Mutations in a minibinder directed at the MutS2 Smr domain

The target was the Smr domain of endonuclease MutS2 from Anaeromyxobacter sp.

Target sequence: LDVRGLRVEELLREVERFLDRLYSDGEADCLILHGHGTGALKQALRDHLSASPYVGAFRAGDRHEGGDAVTVVSLR

Starting sequence of the 80-residue minibinder: NNESIVDKVDSFLALVLELKARGLLSEEEKDEFFDRNEEASAATSEEEMRRVYEEMFEFFKEVAEKKGLEFVEEFLRRIQ

Predicted structure:
Amino acid sequence: LDVRGLRVEELLREVERFLDRLYSDGEADCLILHGHGTGALKQALRDHLSASPYVGAFRAGDRHEGGDAVTVVSLR
Amino acid sequence: NNESIVDKVDSFLALVLELKARGLLSEEEKDEFFDRNEEASAATSEEEMRRVYEEMFEFFKEVAEKKGLEFVEEFLRRIQ
């Protein structure tokens, strides 16, 4: 899921819709591309993921996953 | 194209992740691109980011030519 250029409120709505769909489909994980830049979108995303009932864990991408520009999400 | 240089670099990241998911990249090609992505993360000026962009552009140009990937060539035409 690419959330670059979204305002925080838009990002949170898109992420929640995406996670709800993946959970309903039985998907195990996903990548969220928030891009290189300030940490505001990244922090808002991670705060939301910490509170989501769909999310088992999340982490920064590994080197070949996009590193700090990407958050990897594991669904429950 | 009116995208910022940072947005263009991030679009290249999105493209390489798609190519990787399709199994279209060797380990050497992945290492080469993701070294540039680390440089993007470390960049402190627009000039540094522009250099990273140019290097990524050349990477995709070489990959597209070597592997015959027309959709990558089309992407490069649009991102310029």

All structures and binding effects described here were computed, and none were measured.

The first variant of the binder, D10F/K30Y, was predicted to diminish binding sharply. In the starting sequence, D10 on helix 1 lay against target R4, G35 and H36 and hydrogen bonded to the H36 backbone, while K30 on helix 2 rested on target H64. The variant could not be placed reliably on the target. Phenylalanine is bulky and its side chain cannot make that hydrogen bond, which offered a plausible explanation, although K30Y may have contributed. Neither mutation was kept.

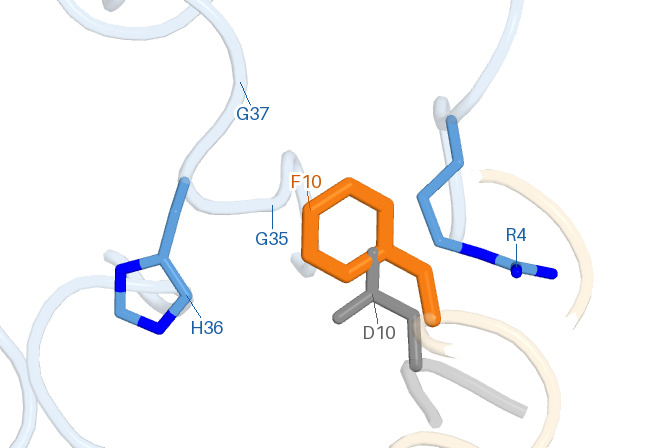
D10F beside target R4, G35, H36 and G37, with the old side chain in gray, the new one in orange and target residues in blue. Only one of the repeated predictions is pictured each time, with dashes for its possible hydrogen bonds; some don't hold up in repeat predictions, and the text doesn't count them.

K20Q/E32R left predicted binding essentially unchanged. On helix 1, glutamine preserved the hydrogen bond that K20 had made to the backbone of target H64, but not the packing against that residue. Position 32 on helix 2 had no stable target contact with either charge. Binder F34 also lost contact with target G66, apparently at little net cost. The starting design remained the parent sequence.

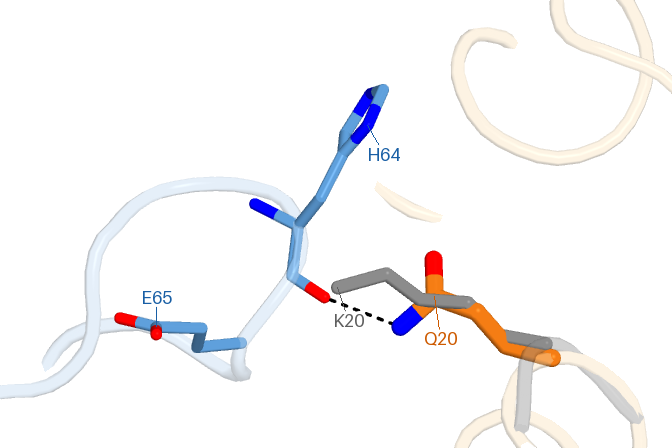
K20Q near target H64 and E65.

For D10N/F71I, the predicted effect was positive. N10 retained the packing against target G35 and H36 and the hydrogen bond to the H36 backbone, while a backbone hydrogen bond replaced its packing against target R4. Elsewhere, binder D7 lost its backbone hydrogen bond to R4, and binder L13 lost contact with target G66. Position 71 on helix 4 did not engage the target before or after. A neutral side chain of similar size at position 10 was thus the more direct explanation, but the mutations were not tested separately. This variant became the parent sequence.

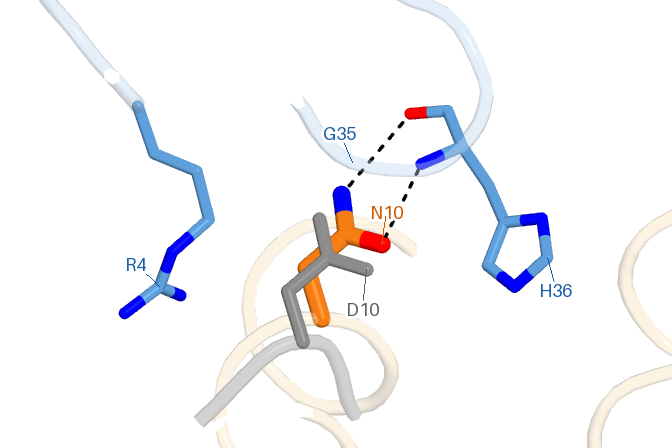
D10N with target R4, G35 and H36.

D7E/D35E was predicted to boost binding. Both mutations lengthened an acidic side chain by one carbon. Position 7 on helix 1 only grazed target R4 in either form. On helix 2, D35 had formed a salt bridge with target R63, whereas E35 made only marginal contact. Binder D31 also lost a salt bridge to R63, and binder E38 gained one. The arginine may have been better accommodated by this new partner, although the contacts did not establish which mutation helped. Both were carried forward.

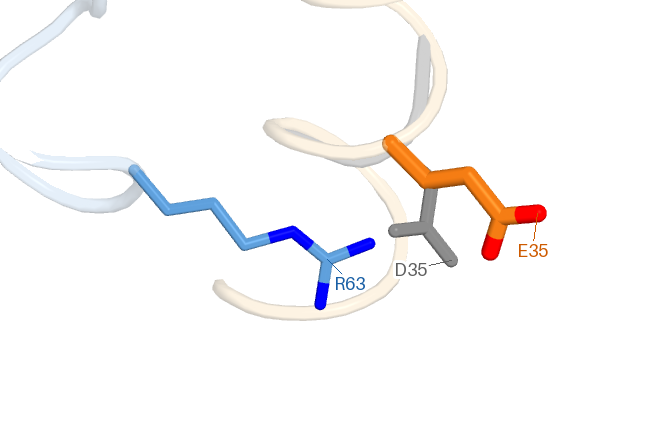
D35E next to target R63.

The predicted effect of S11E was strongly negative. S11 on helix 1 had hydrogen bonded to target R4, and with glutamate there the binder had no dependable modelled placement. Although an acid might seem a natural partner for arginine, the result suggested that the short hydroxyl side chain suited the local geometry better. The mutation was discarded.

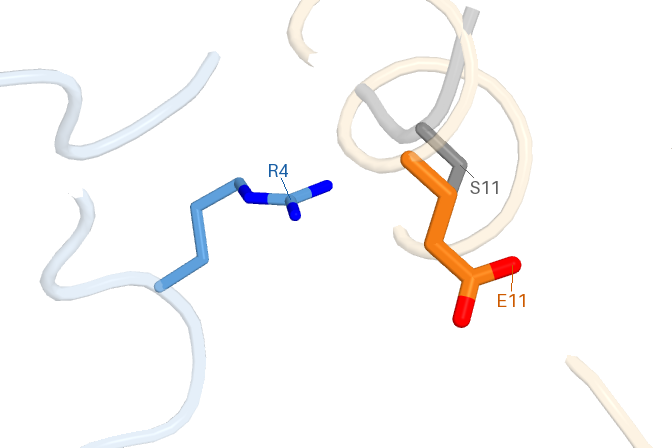
S11E alongside target R4.

E35H/E38R was predicted to diminish binding greatly. In the parent sequence, E38 lay against target R63 and formed a salt bridge with it, while E35 touched it lightly. The variant, for which no reliable complex emerged, removed both acids from helix 2 and put a positive charge near the target arginine. Lost attraction and added repulsion were likely causes, and the parent sequence was retained.

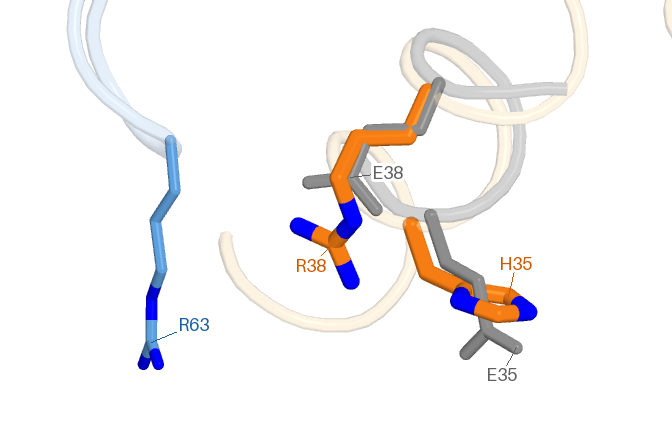
E35H and E38R around target R63.

N37L/E38D had a large negative predicted effect. N37 on helix 2 had hydrogen bonded to target H36 and to the backbone of target G66, interactions that a leucine side chain cannot supply. Aspartate preserved the charge at position 38 but shortened its reach toward target R63. Either change could have been responsible, as the variant's position on the target was uncertain. Neither was adopted.

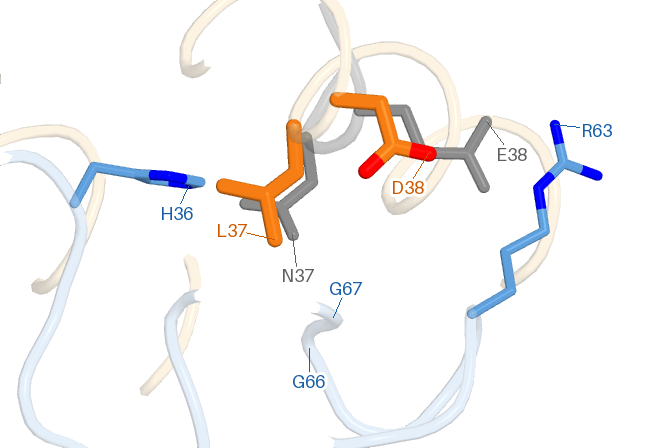
N37L and E38D laid onto the pose of the parent sequence, with target H36, R63, G66 and G67.

A14F/E35D was predicted to diminish binding. A14 on helix 1 had only brushed target R4 and L33, whereas F14 packed against L33. D35 recovered its salt bridge to target R63, and binder D31 gained a salt bridge and a backbone hydrogen bond to the same residue. These added contacts did not explain the decline. The ring may have been too large, or reversing D35E may have undone an earlier benefit. The variant was set aside.

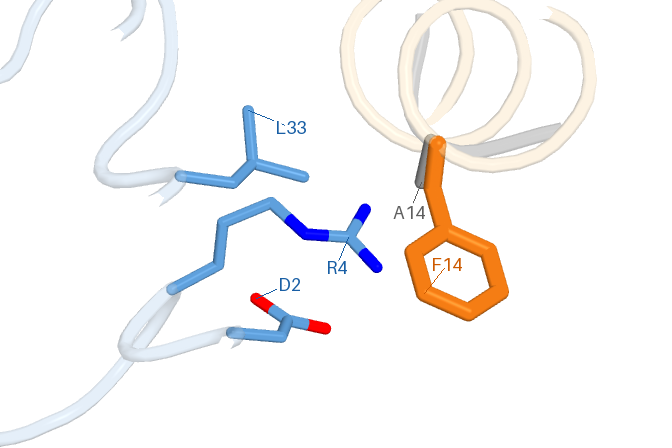
A14F near target D2, R4 and L33.

With V6Q/S41L, the predicted effect was strongly negative. Both original residues had contacted target H36, V6 from helix 1 by packing and S41 from helix 2 through a hydrogen bond. No trustworthy binding geometry was obtained for the variant. A longer, polar residue at position 6 or a bulkier one at position 41 may have disrupted the fit around the histidine. The parent sequence stood.

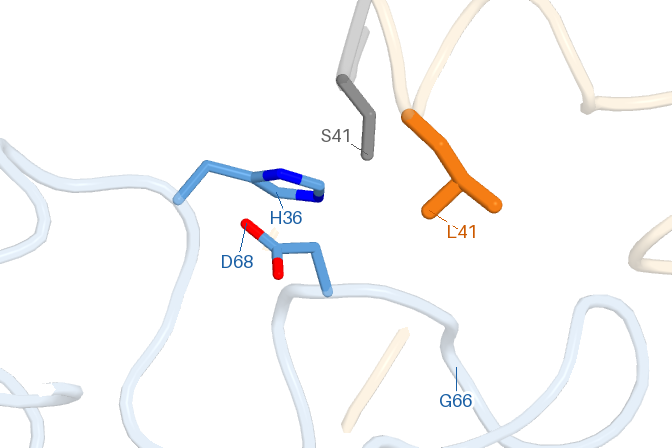
S41L with target H36, G66 and D68.

K30L was predicted to be about neutral. Leucine rested against target H64 as lysine had, suggesting that this contact relied on the hydrocarbon portion of the side chain more than on its charge. The mutation was not carried forward.

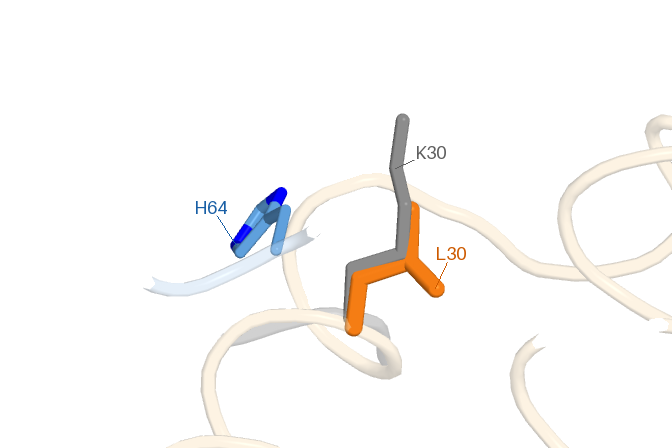
K30L beside target H64.

E27Y was predicted to boost binding. E27 on helix 2 had scarcely reached target H64, whereas tyrosine packed against it. Binder D31 also gained a salt bridge to target R63. Meanwhile, binder K20 and K30 ceased to pack against H64, and binder L17 lost contact with target E65. The aromatic ring plausibly offered the histidine a broader, more rigid surface than the flexible lysines had. This variant became the parent sequence.

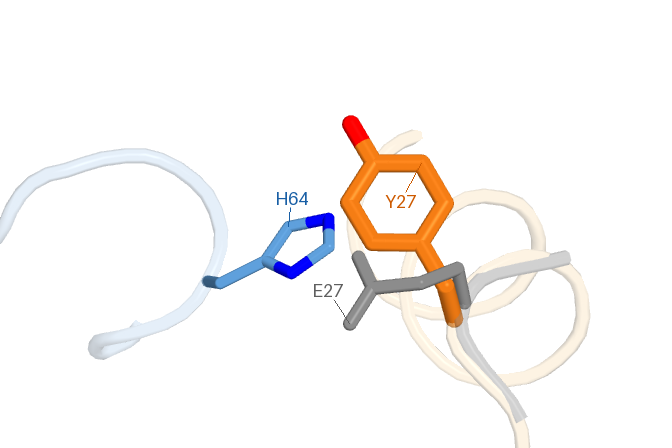
E27Y next to target H64.

S41G made little difference to predicted binding. The serine hydrogen bond to target H36 gave way to a glancing contact from glycine, so that bond appeared dispensable. By inference, the earlier V6Q/S41L result owed more to the bulk of leucine or to the change at position 6 than to the missing hydroxyl. S41 was retained.

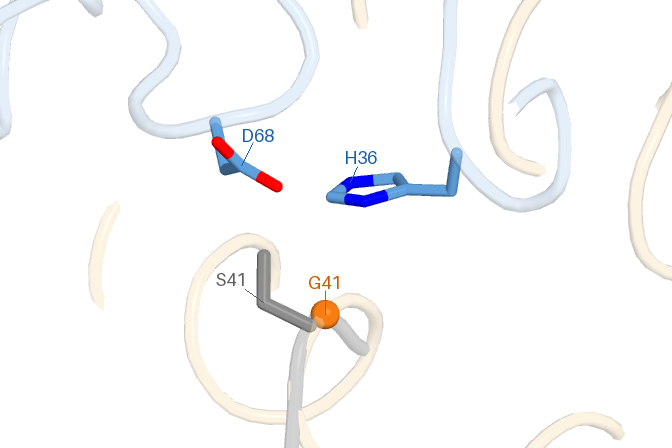
S41G near target H36 and D68.

F12L was predicted to diminish binding severely. Neither phenylalanine nor leucine at this helix 1 position made a persistent target contact, so the interface contacts offered no explanation. The larger ring may have supported the packing of the binder's own helices. The parent sequence kept F12.

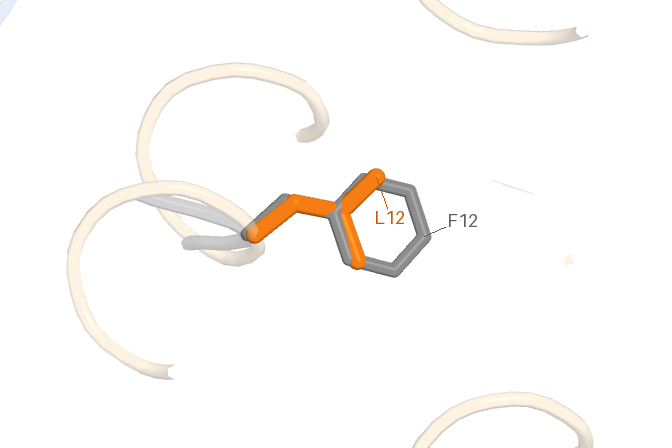
F12L, with no target residue close enough to be drawn.

For V9S/E38Y, the predicted effect was large and negative. V9 on helix 1 had made slight contact with target H36, and E38 had paired with target R63. The variant had no well-defined placement on the target. Tyrosine cannot form the salt bridge, and the result agreed with those of the other variants that replaced E38, but a cost from the smaller, polar serine could not be excluded. Both mutations were dropped.

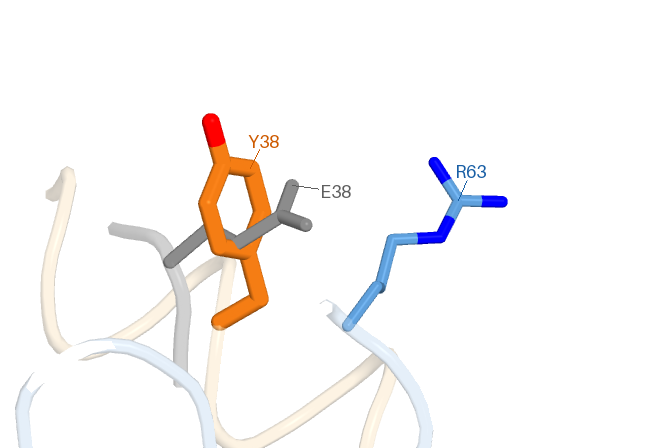
E38Y alongside target R63.

K30L, tested again in the parent sequence that now contained Y27, left predicted binding about the same. Lysine and leucine both only skimmed target H64 in this setting, consistent with a minor role for position 30. Lysine was kept.

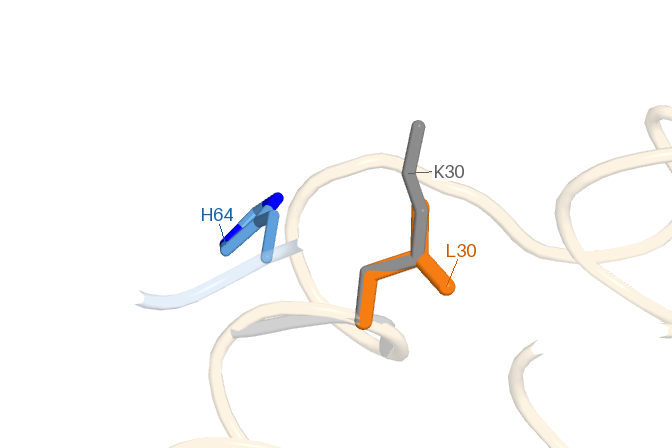
K30L with target H64.

S11E/V16A was predicted to diminish binding. E11 made only faint contact with target R4 in place of the serine hydrogen bond, and position 16 on helix 1 had no stable target contact in either form. Binder L17 regained contact with target E65, as did binder K20 and K30 with target H64, without offsetting the loss. The result again suggested that glutamate fitted poorly at position 11. The decline was milder than for S11E alone, but both the parent sequence and position 16 differed. The variant was not adopted.

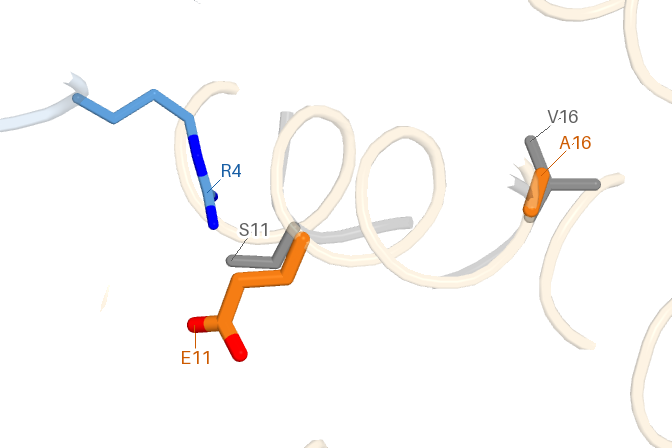
S11E and V16A with target R4.

The best design overall carried D7E/D10N/E27Y/D35E/F71I, which together were predicted to boost binding greatly over the starting sequence. Its interface was modelled with confidence.

Final sequence: NNESIVEKVNSFLALVLELKARGLLSYEEKDEFFERNEEASAATSEEEMRRVYEEMFEFFKEVAEKKGLEIVEEFLRRIQ

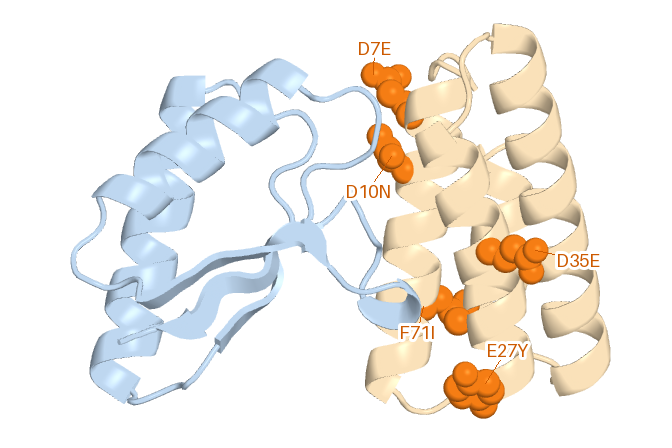
The final complex, with the target in pale blue, the binder in pale orange and side chains that differ from the start as orange spheres.

Taken together, the predictions favored a binder whose first two helices engaged target R4, H36, R63 and H64. Near target R4, G35 and H36, they favored compact polar side chains, with asparagine at binder position 10 and serine at position 11. Binder V6 and A40 supplied small nonpolar surfaces for H36, binder N37 hydrogen bonded to both H36 and the target G66 backbone, and position 41 accepted either serine or glycine. Binder L13 and L17 provided hydrophobic contact with target L33.

At target R63, the predictions favored an acidic face on helix 2. Binder D31, E35 and E38 all formed salt bridges with it in the final model, and every variant that replaced E38 had a strongly negative predicted effect, although each carried a second mutation. Target H64 was best served by aromatic packing, from binder F34 and from Y27, the only mutation predicted to boost binding when tested alone. The predictions argued against glutamate at binder position 11 and against replacing F12 with leucine, even though F12 lay outside the interface. With less certainty, because the mutations came in pairs, they also disfavored bulky residues at positions 10, 14 and 41, polar residues at positions 6 and 9, loss of hydrogen bonding at position 37, and positive charge facing target R63.